Interviewer: A phenylalanine sits in a loop amid arginines on our target, a LytTR family two-component transcriptional regulator from Bacteroidota. The binder is an antibody Fv, numbered sequentially along each chain.

Target: MAANKKNRFLVQVGDTFRYVETPDVAFFYSEDKLTYLHLFSGKRYIISYSLDQLEGMLDRDVFFRVSRSCISNIRSIRKSSRYFGSRLKLYFEPECPHEVLVSRSRVADFLKWVDGVV

Starting design: VH: EVQLVESGGGLVQPGGSLRLSCAASEITFGTYEMRWVRQAPGKGLEWVSDIDVFGDTYYADSVKGRFSISRDNSKNTMYLQMSDLRAEDTAVYYCAREEYPGDELTEVWGQGTTVTVSS VL: DIQMTQSPASLSASVGDRVTISCQASQDVDNELNWYQHKPGRAPKLLIFDADKLETGVPSRFSGSGSGTHFTLTISSLQPEDIATYYCLQEDQAPATFGGGTKVEIK

How do they meet?

Designer: That phenylalanine, target F84, lies against heavy Y58 and light A94. Heavy E33 and CDR-H2 hold target S86, while acidic binder residues pair with target R82, R87 and R104. All structures and effects on binding here are computed from a model's assessment of the interface, not measured.

Interviewer: What about heavy D to S at position 52 and V to I at 53?

Designer: This variant is predicted to bind better and becomes the baseline. Both CDR-H2 residues still rest on target S86, position 53 keeps its backbone hydrogen bond, and heavy framework W47 gains contact with target F84. Shedding a charge or adding a carbon may improve the fit.

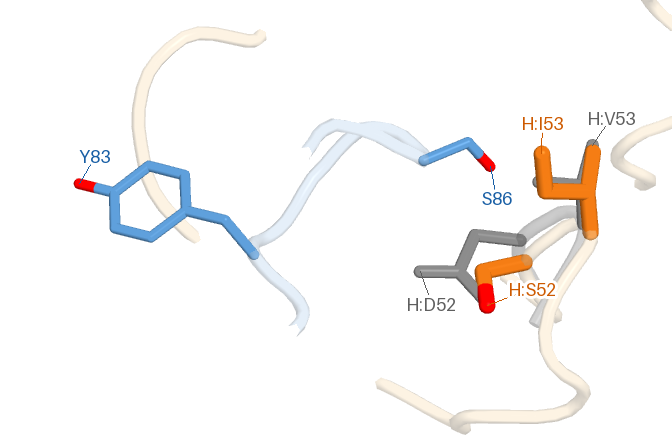
Heavy D to S at 52 and V to I at 53 by target Y83 and S86, with old side chains gray, new ones orange and the target blue. In every panel, a dashed line is a polar contact in that particular model; the text follows the consensus of the predictions, so the two can differ.

Interviewer: And light D to Q at position 92, with A to V at 94?

Designer: Predicted affinity is far lower, and no reliable pose emerges. In CDR-L3, D92 makes a salt bridge and a backbone hydrogen bond with target R87, while A94 touches target F84. Neutral glutamine cannot supply that bridge, though valine may also contribute.

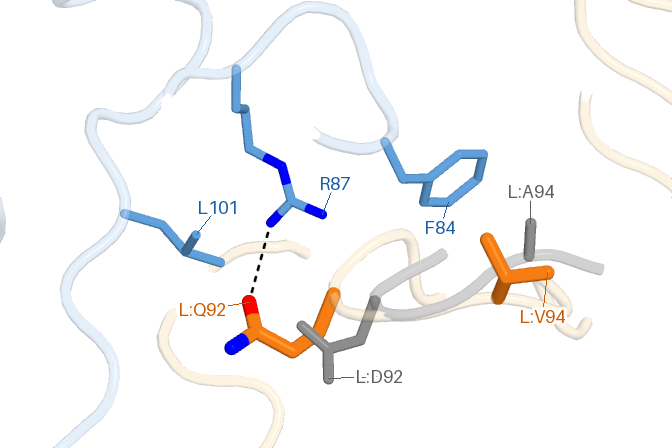
Light D to Q at 92 and A to V at 94, with target F84, R87 and L101.

Interviewer: Heavy F to H at position 54, with light D to N at 92?

Designer: The pair is predicted to destabilize the complex greatly, leaving the binder's placement uncertain. Baseline F54 lies across target R82, S86, L88 and V107, a partly greasy patch that may suit polar histidine less. Asparagine keeps aspartate's shape but loses the charge facing R87.

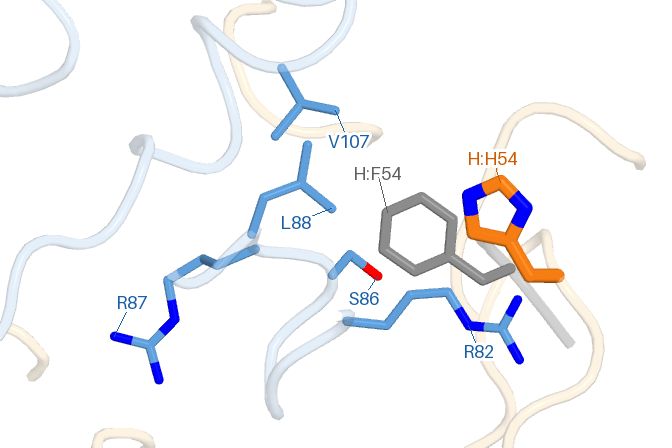
Heavy F to H at 54, overlaid on the baseline pose, with target R82, S86, R87, L88 and V107.

Interviewer: Suppose light D to Q at position 92 comes with A to Y at 96?

Designer: It is predicted to bind much worse, with no dependable pose. Baseline A96 touches target F84, where tyrosine might crowd. Repeated losses on neutralizing D92 suggest its salt bridge matters, but each involves a second mutation.

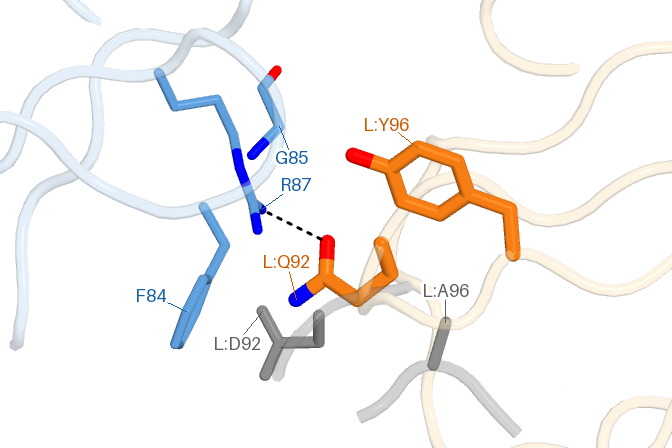
Light D to Q at 92 and A to Y at 96, with target F84, G85 and R87.

Interviewer: How about heavy I to S at position 53 and light N to E at 31?

Designer: Predicted affinity is much lower, and the binder shifts. In CDR-L1, N31 only grazes target R68, whereas E31 reaches target S103 and R106. But S53 lacks the backbone bond to target S86, heavy E33 loses its bond there, and heavy F54 leaves S86 and L88. New contacts, including heavy E98 and E99 with S86, apparently don't compensate.

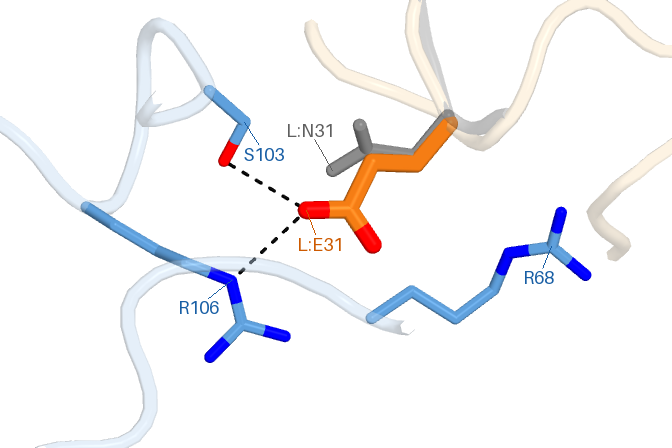
Light N to E at 31, with the old binder overlaid on the new pose, near target R68, S103 and R106.

Interviewer: Light N to Q at position 31, and A to M at 94?

Designer: That variant is predicted to bind far worse and has no convincing placement. Both side chains lengthen, one near target R68 and the other beside F84, but the contacts don't reveal which is responsible.

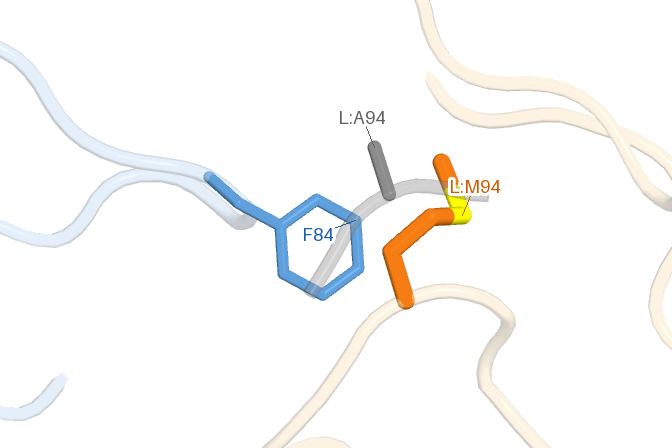
Light A to M at 94 beside target F84.

Interviewer: What happens with heavy Y to H at position 100 and light A to I at 94?

Designer: They are predicted to destabilize the complex severely, and the pose becomes uncertain. Y100, in CDR-H3, leans on target R104 and S105 in a helix. Histidine's smaller ring may cover them less well, or branched isoleucine may sit awkwardly by F84.

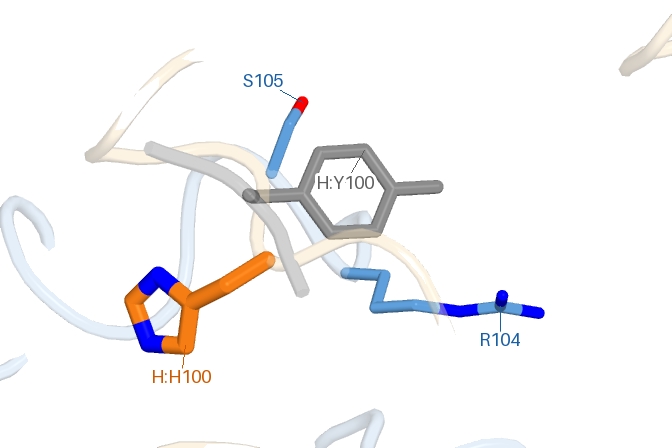
Heavy Y to H at 100, overlaid on the baseline pose, with target R104 and S105.

Interviewer: Heavy Y to S at position 58, plus light A to P at 94?

Designer: Predicted affinity is far lower, without a trustworthy pose. Both original residues touch target F84. Serine removes an aromatic partner, and proline may reshape CDR-L3.

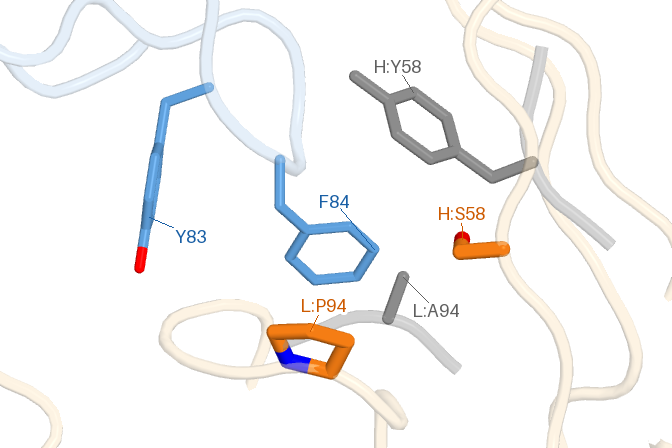
Heavy Y to S at 58 and light A to P at 94, with target Y83 and F84.

Interviewer: And heavy E to D at position 98, with E to Q at 107?

Designer: Predicted affinity is essentially unchanged, so the baseline stays. In CDR-H3, the shorter acid at 98 preserves a salt bridge to target R104, and neither residue at 107 steadily touches the target.

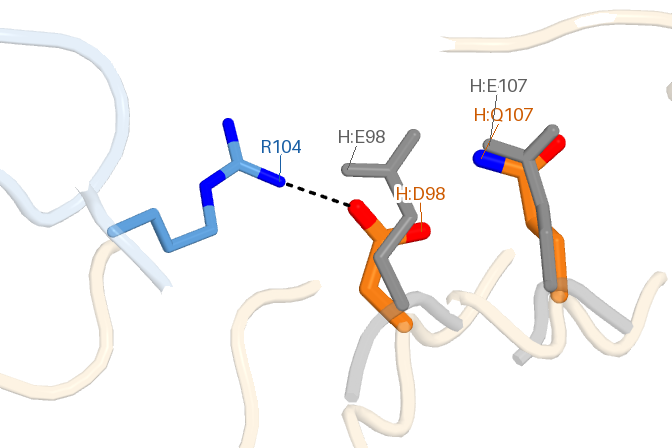
Heavy E to D at 98 and E to Q at 107, with target R104.

Interviewer: What of heavy S to L at position 52 and F to L at 54?

Designer: This is predicted to bind much worse, with no settled pose. Leucine may be too bulky where S52 meets target S86. At 54 it remains hydrophobic but lacks the flat ring spanning target R82, L88 and V107.

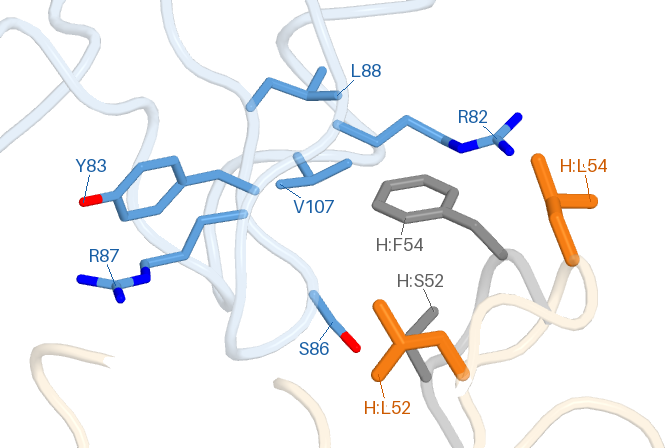
Heavy S to L at 52 and F to L at 54, overlaid on the baseline pose, with target R82, S86, L88 and V107.

Interviewer: Heavy I to H at position 53, and Y to E at 100?

Designer: Those mutations are predicted to destabilize the complex substantially. The binder moves, and H53 only brushes target S86, without the backbone bond. E100 makes no lasting contact, although tyrosine there reaches target R104, so opposite charge evidently doesn't guarantee pairing. Heavy F54 also leaves target L88, and light E32 stops packing against R87.

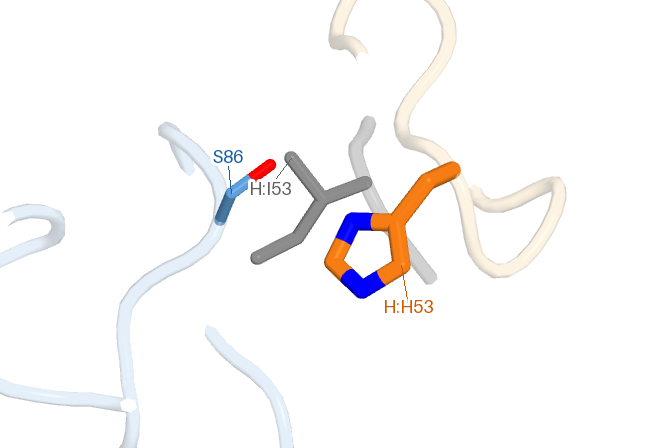
Heavy I to H at 53 near target S86.

Interviewer: How do heavy P to L at position 101 and light A to E at 94 fare?

Designer: Predicted affinity is higher, and both enter the baseline. E94 touches target F84 as alanine does, so this position can take a larger residue. Neither residue at 101 steadily contacts the target, and heavy W47 and light A96 lose F84, so the contacts don't explain the gain. Glutamate might suit the positive surroundings, or leucine might relax CDR-H3.

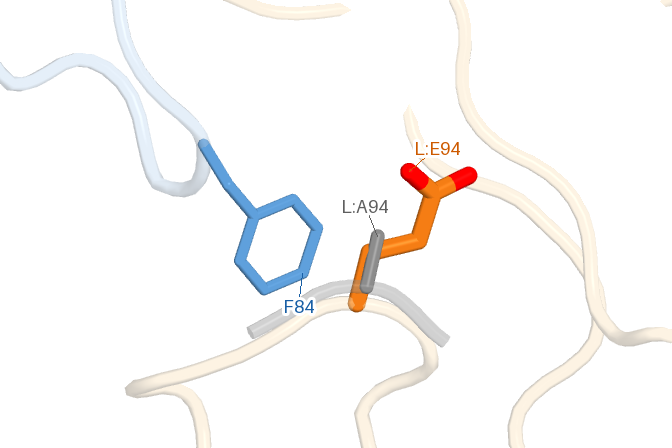
Light A to E at 94 beside target F84.

Interviewer: Heavy E to L at position 33, with Y to R at 58?

Designer: The variant is predicted to bind far worse, and its placement is unresolved. Leucine cannot reproduce the hydrogen bond from E33, in CDR-H1, to target S86. Arginine replaces a ring against F84 and brings positive charge toward an arginine-rich surface.

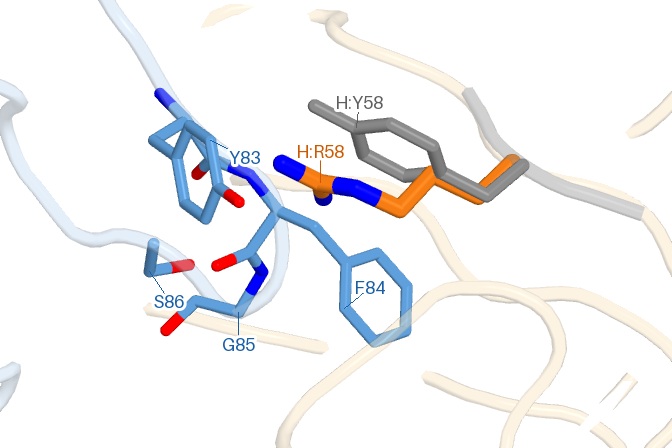
Heavy Y to R at 58, overlaid on the baseline pose, with target Y83, F84, G85 and S86.

Interviewer: And heavy E to Q at position 33, with light E to L at 91?

Designer: Together they are predicted to stabilize the complex, and both are kept. Q33 retains the bond to target S86, adds one to its backbone and rests on G85, plausibly because an amide can donate hydrogen bonds as well as accept them. L91, like the baseline glutamate, only skims target F84 and R87. Heavy W47 and light A96 regain F84. Either mutation could drive the gain.

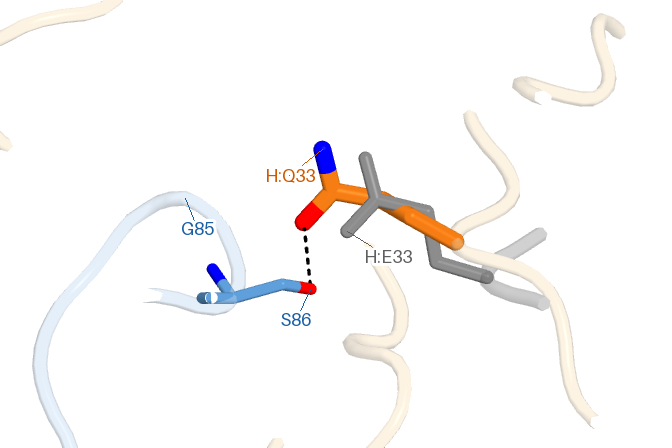
Heavy E to Q at 33, with target G85 and S86.

Interviewer: Which design comes out best?

Designer: That one, carrying heavy Q33, S52, I53 and L101 with light L91 and E94. It is predicted to bind far better than the start, with moderate confidence in the modelled interface.

Final design: VH: EVQLVESGGGLVQPGGSLRLSCAASEITFGTYQMRWVRQAPGKGLEWVSDISIFGDTYYADSVKGRFSISRDNSKNTMYLQMSDLRAEDTAVYYCAREEYLGDELTEVWGQGTTVTVSS VL: DIQMTQSPASLSASVGDRVTISCQASQDVDNELNWYQHKPGRAPKLLIFDADKLETGVPSRFSGSGSGTHFTLTISSLQPEDIATYYCLQLDQEPATFGGGTKVEIK

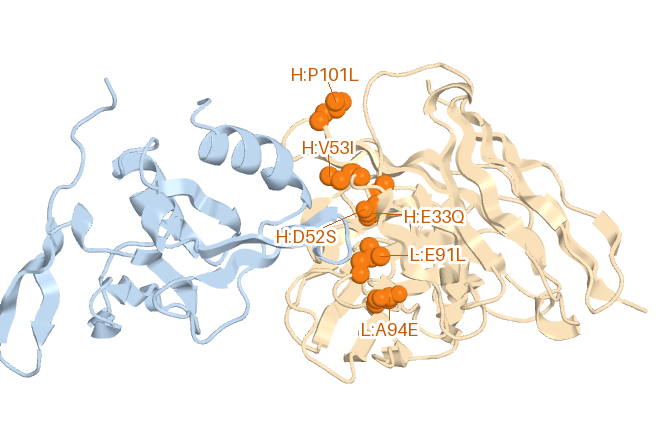
The final complex, with the target pale blue, the binder pale orange and side chains that differ from the start as orange spheres.

Interviewer: What does this target want from a binder?

Designer: Since the mutations come in pairs, individual preferences are inferences. Around target S86, the predictions favor a hydrogen-bonding amide at heavy 33, a small residue at 52 and a branched hydrophobic one at 53. They favor aromatic rings at heavy 54, 58 and 100, against target L88, F84 and R104 respectively. The best design places acids opposite arginines: light D92 and E32 at R87, heavy D56 at R82, and light D30 at R68. Beside F84, light 94 accepts alanine or glutamate, while variants with larger nonpolar residues there fare poorly.

The predictions argue against neutralizing light D92, replacing those rings, or gaining outlying salt bridges at the expense of the hold on S86.